Interviewer: The target is a bacterial uracil-DNA glycosylase-like domain-containing protein.

Target sequence: MNRSDFDHRVDMFIRLLRKPAPDGVFHPWRDVDEELDQPRAARIRSDNLALYLRAHENARAILVGEAAGWAGCRFTGIPFTGENLFEGSDQLEWTNGLALKRSSSKETPYKERSATVVWGEIAGDRNIVLWNAVPWHPHRPAEPLTNRKPTRTEQEAGKAVLMQYLQLFDRAEPIAIGRVSQEVLARIGIEAGYIRHPSMGGHNKFREGVRQLRRRLKSASPAR

Starting minibinder: DDDDEEFRRLRRKIRLFRILYEQLEQSDDGGNDDAFDFVIDFLFDLMKDAARLMRRIRERRRR

Computed backbone of the complex, before any changes:
């Protein structure tokens, strides 16, 4: 597949992703909060995602988290990724030369603790691409800067997007990050590999799991 | 082995296609050309993967 074909598939995926979400979640690629966001924040987050997906076109593994977090994907549009990773001393290598932008109205960039652990292990390894089983951000009512475990209904609503993402990266194997992701993947018939979610004391097991995955990917695909 | 992995990938894609297609048929979103186009592109990729696997099986049989 040449670059224009994948670019087209990315554009189609993002258009599908922007369909309405269930009540009770924030939709990073459709919704704009007048107090927390810049005026065109949903477009900014959509553009960020398109750049991210294009940078990882040849991924061999998909790490599937639980849901978008308030300090990360909610504002960047990229799973496990806070605004701080686009600039300054925290800037990620793959972002160099790309027009990634903060979408929040906050003076300083948002930073997500789990994103630090995830990117600390995957670094600039473009064989690994990230997603979430529930793409949207579940929060407590009237408390947009909180996280909530996604309901079964929200998990079911997100299945189409998850399957579309798996097809977008159809040469990549899905790996569940945490129990919710594992259960959602199992319900669509996928016995995914498993890595412990880095939160709640899981960061060492997460690191070990990712290192094992990266070693396997290198031996299975010597130099291209 | 490589043939086993390719077969497992094809089976997975067939399952996902069926689920997505059934969701499209049950949805009152029939005017959404992007969802329909996605499912058609998915089917075309499935056909290509199936043809590739069939060729590998025939080549193995010659050995």

Designer: All structures and binding effects here are computed predictions, not measurements.

Interviewer: In the binder's first helix, Leu16 packs against the target's Met163, Leu166, Ile188 and Ile190. Does L16W impair binding?

Designer: No, predicted binding is preserved, and the starting design stays. Tryptophan keeps those contacts and hydrogen-bonds to the backbone of target Ile188, but binder Arg15 loses its hold on target Gly189. The gain and loss may cancel.

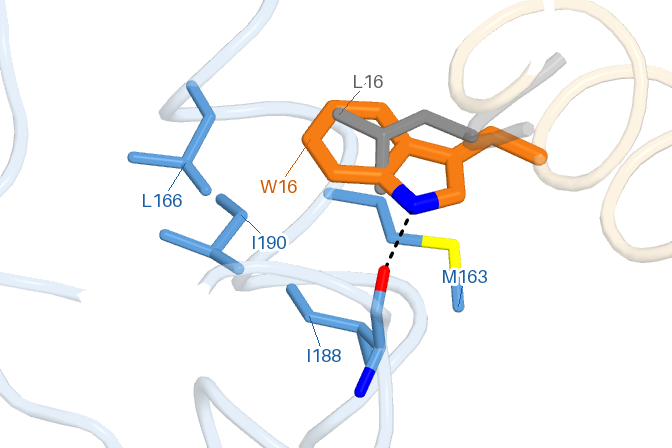
L16W beside target Met163, Leu166, Ile188 and Ile190, with the old side chain gray, the new one orange and target residues blue. Only one of the repeated predictions is pictured each time, with dashes for its possible hydrogen bonds; the text counts only contacts that most of the models share.

Interviewer: Asp41, in the binder's second helix, only grazes target Met12. Does D41E gain or lose affinity?

Designer: It gains predicted affinity and becomes the best design so far. Glu41 packs against Met12 and hydrogen-bonds to target His8, although binder Asp29 loses its salt bridge to target Lys19. The extra methylene probably brings the same charge within reach of a partner.

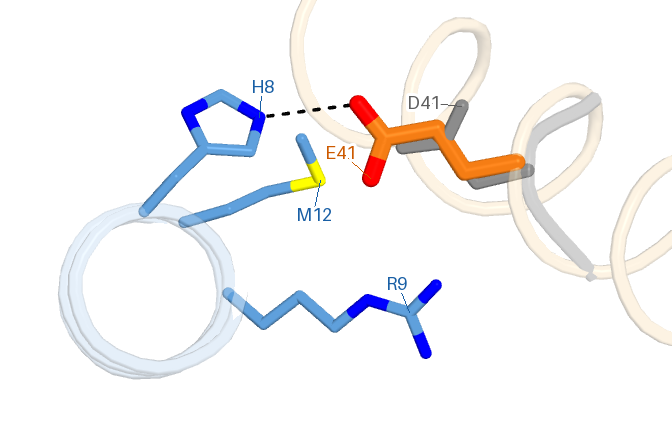
D41E with target His8, Arg9 and Met12.

Interviewer: Glu5, early in the binder's first helix, has no lasting target contact. Does E5V improve on that design?

Designer: Yes, predicted binding improves, and the edit is carried forward. Valine makes no lasting contact either, and binder Leu16 slips off target Ile190, so the contacts don't explain the gain.

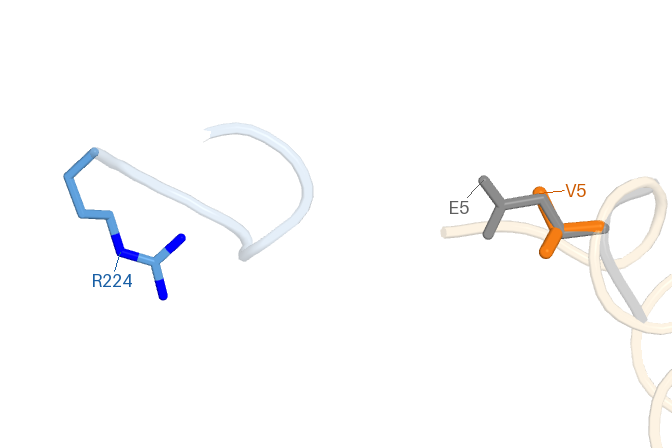
E5V with target Arg224.

Interviewer: Binder Arg15, in the first helix, rests against target Gly189. Does R15L tighten or loosen the complex?

Designer: It loosens the modelled complex greatly, leaving no reliable pose, so arginine stays. Losing a charged side chain at this loop might matter, but without a pose the cause is uncertain.

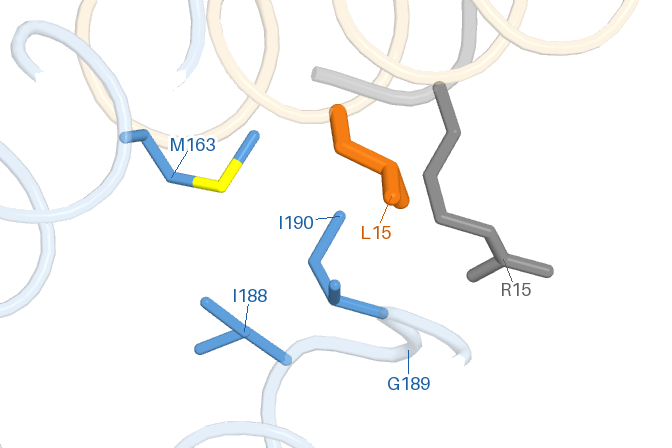
R15L with target Met163, Ile188, Gly189 and Ile190.

Interviewer: Asp37, in the binder's second helix, just brushes target Met12. What is the expected outcome of D37I?

Designer: Likely comparable to the best design so far, and it isn't kept. Isoleucine packs against Met12, and binder Leu16 regains target Ile190, but this extra hydrophobic contact apparently adds little.

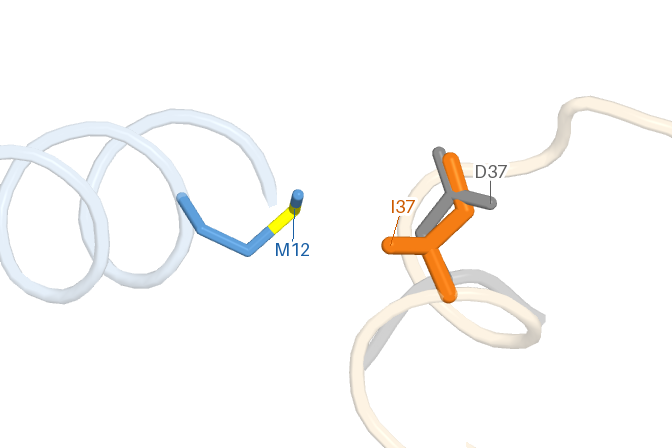
D37I with target Met12.

Interviewer: In the best design so far, first-helix Glu6 forms a salt bridge with target Arg171. How does E6T affect recognition?

Designer: Predicted recognition suffers, so Glu6 stays. Threonine, short and neutral, finds no steady partner, which suggests that the charge pairing is useful.

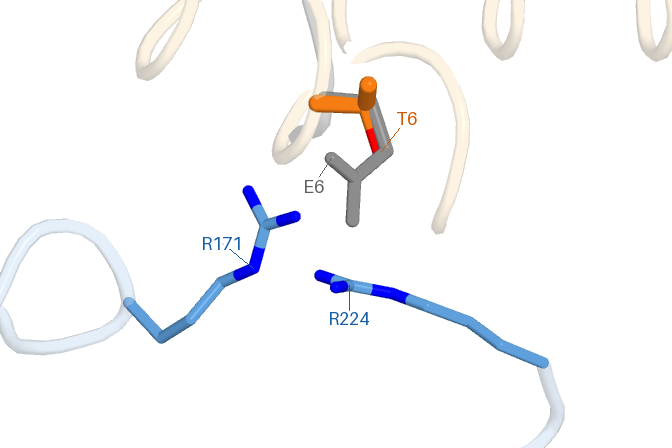
E6T with target Arg171 and Arg224.

Interviewer: The binder's first-helix Lys13 packs and forms a salt bridge with target Asp170, while second-helix Phe42 lies against target Gln167. Do K13R and F42W together impair binding?

Designer: Yes, predicted binding is impaired, and both are dropped. Arg13 keeps the bridge but sits near the target's like-charged Arg171. Trp42 retains Gln167, packs against target Arg9 and hydrogen-bonds to Asp170. Among other shifts, binder Asp45 loses its hydrogen bond to Gln167, and binder Arg12 and Leu20 lose some packing. Repulsion or crowding could be responsible, but neither edit can be singled out.

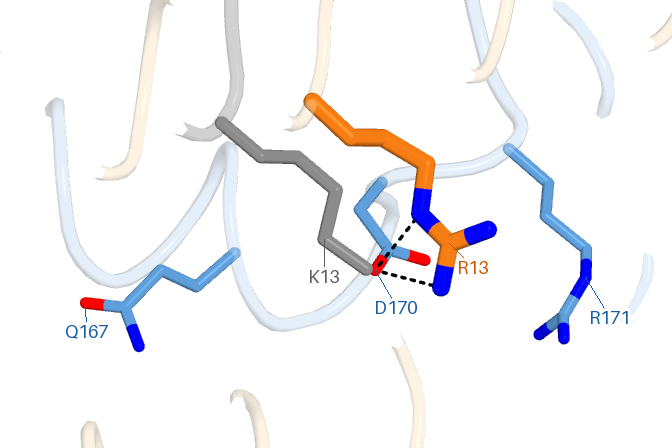
K13R with target Gln167, Asp170 and Arg171.

Interviewer: Binder Glu6 pairs with target Arg171. Second-helix Asp45 forms a salt bridge with target Arg9 and a hydrogen bond with Gln167, close to the acidic Asp170. Does E6K with D45E gain or lose affinity?

Designer: It loses a great deal of predicted affinity and is discarded. No dependable pose emerges. Lysine could repel Arg171, and glutamate could overshoot the partners of Asp45, but their effects can't be separated.

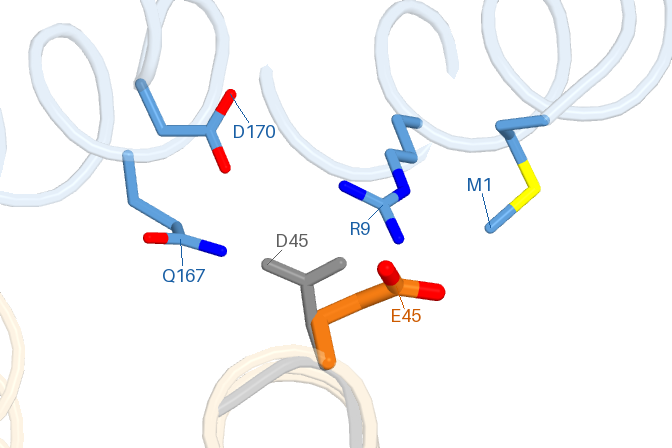
D45E, with the variant laid onto the earlier design's pose, beside target Met1, Arg9, Gln167 and Asp170.

Interviewer: Binder Lys13 still pairs with target Asp170. Does K13L improve binding?

Designer: No, predicted binding declines steeply, and lysine stays. The variant has no convincing placement. Leucine cannot form a salt bridge, so I infer that this acidic spot needs a positive partner.

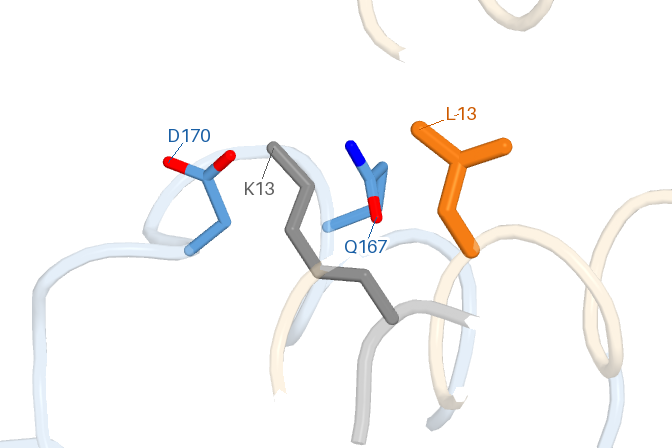
K13L with target Gln167 and Asp170.

Interviewer: Binder Asp45 engages target Arg9 and Gln167, but has a like charge nearby in Asp170. Does D45N tighten or loosen the complex?

Designer: It loosens the modelled complex severely and isn't kept. Again, no trustworthy pose remains. Asparagine is nearly the same size but neutral, suggesting that attraction to Arg9 outweighs any repulsion from Asp170.

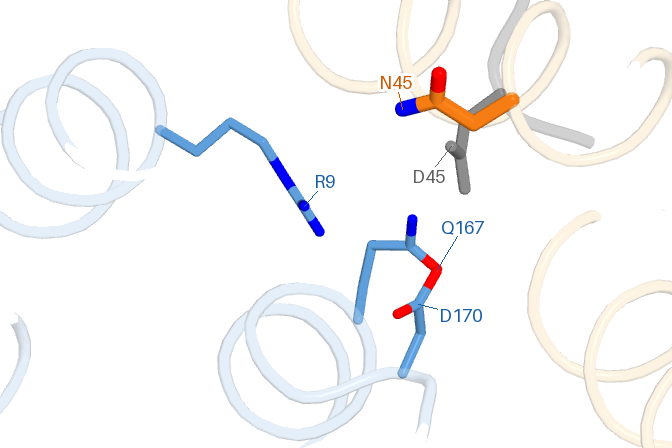
D45N with target Arg9, Gln167 and Asp170.

Interviewer: Binder Leu16 now touches target Met163 and Leu166, while second-helix Arg52 has no persistent contact. What is expected from L16I with R52E?

Designer: Binding is likely improved, making this the best design so far. Ile16 keeps both contacts and reaches target Ile190, and binder Glu41 now packs against target His8. Glu52 has no persistent contact. Isoleucine's branching may fit the hydrophobic patch better, or the charge reversal may help from a distance; neither edit is isolated.

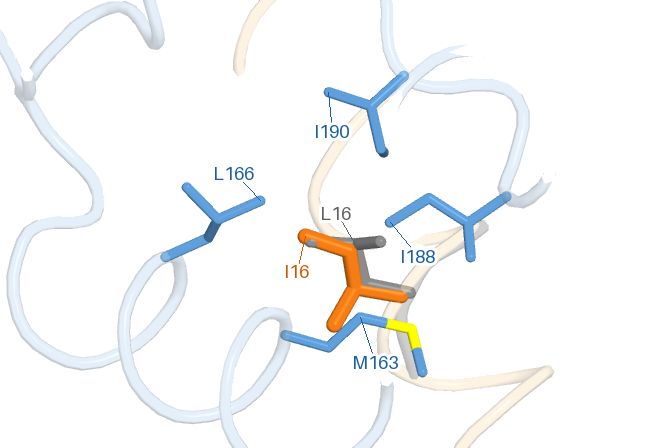
L16I with target Met163, Leu166, Ile188 and Ile190.

Interviewer: Gln23, in the binder's first helix, skims target Ala160 and Met163. How does Q23R affect recognition?

Designer: Predicted recognition looks essentially the same, so glutamine stays. Arginine only grazes Ala160, and the binder's loop residue Asn32 loses a hydrogen bond to target Lys19. Position 23 seems too peripheral for this swap to matter.

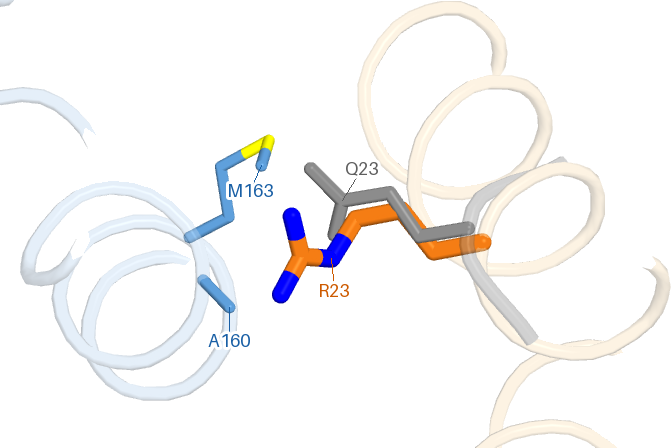
Q23R with target Ala160 and Met163.

Interviewer: Binder Arg15 now hydrogen-bonds to the backbone of target Ile188 and Gly189, and packs against Gly189. Binder Asp37 scarcely reaches target Met12. Does R15L with D37E impair binding?

Designer: No, predicted binding is preserved, though neither edit is adopted. Leu15 keeps the packing without the hydrogen bonds. Glu37 packs against Met12, while binder Glu41 loses its packing against target His8. This pair can't tell us whether Glu37 compensates for the leucine.

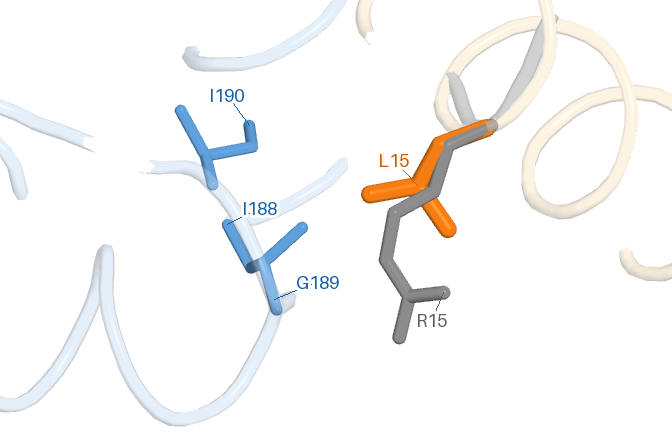
R15L with target Ile188, Gly189 and Ile190.

Interviewer: The binder's first-helix Leu20 sits against target Ala160 and Met163, and second-helix Ala35 lightly touches target Leu16 and Lys19. Does L20F with A35N gain or lose affinity?

Designer: It loses predicted affinity, and both are dropped. Phe20 adds contact with target Gln164, and binder Ile19 reaches target Ile188. Asn35 hydrogen-bonds to Lys19, which gains a salt bridge with binder Asp29 but loses its bond to binder Asn32. These contacts don't explain the decline or show which edit causes it.

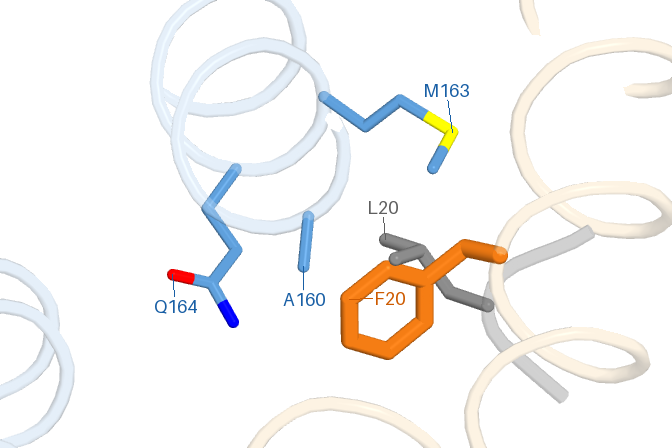
L20F with target Ala160, Met163 and Gln164.

Interviewer: Binder Arg15 still holds the backbone of target Ile188 and Gly189. Does R15L alone improve on the best design so far?

Designer: No, predicted binding is on a par, and arginine stays. Leucine packs against Gly189 without the hydrogen bonds, and binder Arg12 loses target Ile190. So Glu37 isn't needed for leucine to be tolerated. The same edit fares far worse before L16I and R52E, which suggests that the newer design depends less on Arg15.

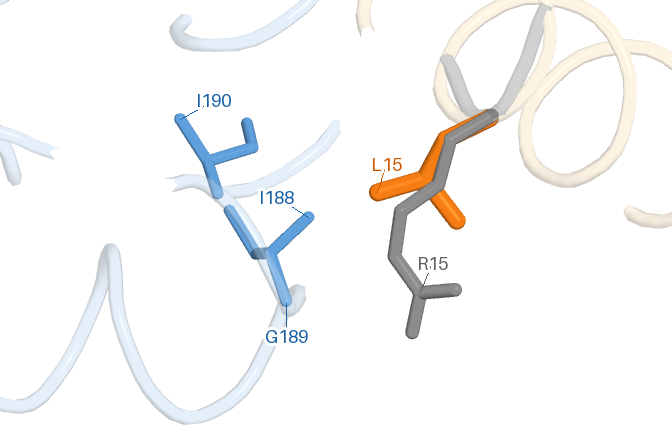
R15L with target Ile188, Gly189 and Ile190.

Interviewer: Binder Lys13 retains its packing and salt bridge with target Asp170. Does K13S tighten or loosen the complex?

Designer: It loosens the modelled complex, so lysine stays. Serine gives up Asp170 and hydrogen-bonds to target Gln167, while binder Asp45 loses its bond to that glutamine. Binder Arg9 gains packing against Asp170, and binder Arg12 bonds to the backbone of target Leu166 and Phe169. These apparently don't make up for the salt bridge.

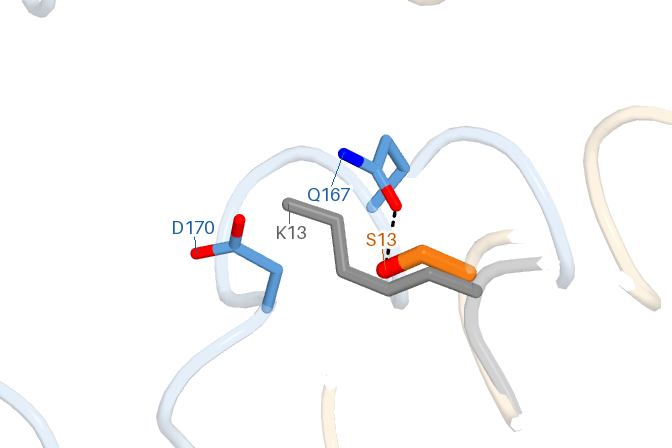
K13S with target Gln167 and Asp170.

Interviewer: Which design is best overall?

Designer: The one carrying E5V, L16I, D41E and R52E. It has a confidently modelled interface and is predicted to bind far better than the start.

Final sequence: DDDDVEFRRLRRKIRIFRILYEQLEQSDDGGNDDAFDFVIEFLFDLMKDAAELMRRIRERRRR

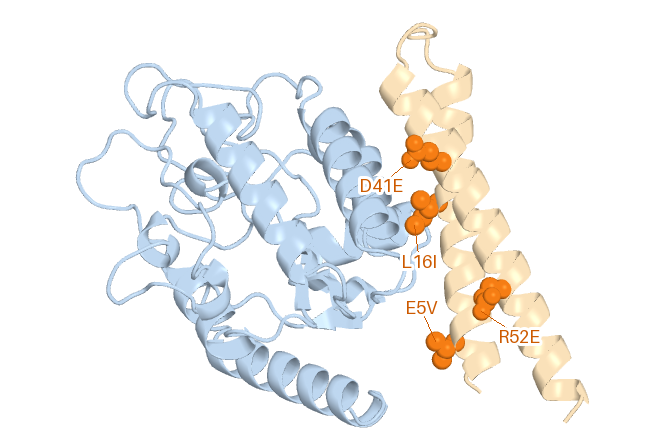
The whole final complex, with the target pale blue, the binder pale orange and side chains that differ from the start as orange spheres.

Interviewer: What does this target want from a binder?

Designer: The predictions favor hydrophobic packing flanked by well-placed charges. Binder Ile16, Ile19 and Leu20 cover the patch around target Met163, while Phe38 lies against target Met12, Leu16, Gln164 and Gln167, with Phe42 also on Gln167. Binder Arg9, Arg12 and Arg15 hydrogen-bond to the target's backbone, though Arg15 is replaceable by leucine in the final design.

Among the charges, the predictions favor lysine at binder position 13 for target Asp170, aspartate at 45 for target Arg9 and Gln167, and the longer glutamate at 41 for target His8. Glutamate at 6 is also preferred, although its bridge to target Arg171 isn't a steady feature of the final model. Binder Asp34 supplies another salt bridge, to target Arg15.

The predictions argue against removing the charge at binder positions 6, 13 or 45. They also give no support to adding bulk for contact's sake: variants with larger aromatics at 16, 20 or 42 do no better, and the latter two, each paired with another edit, do worse.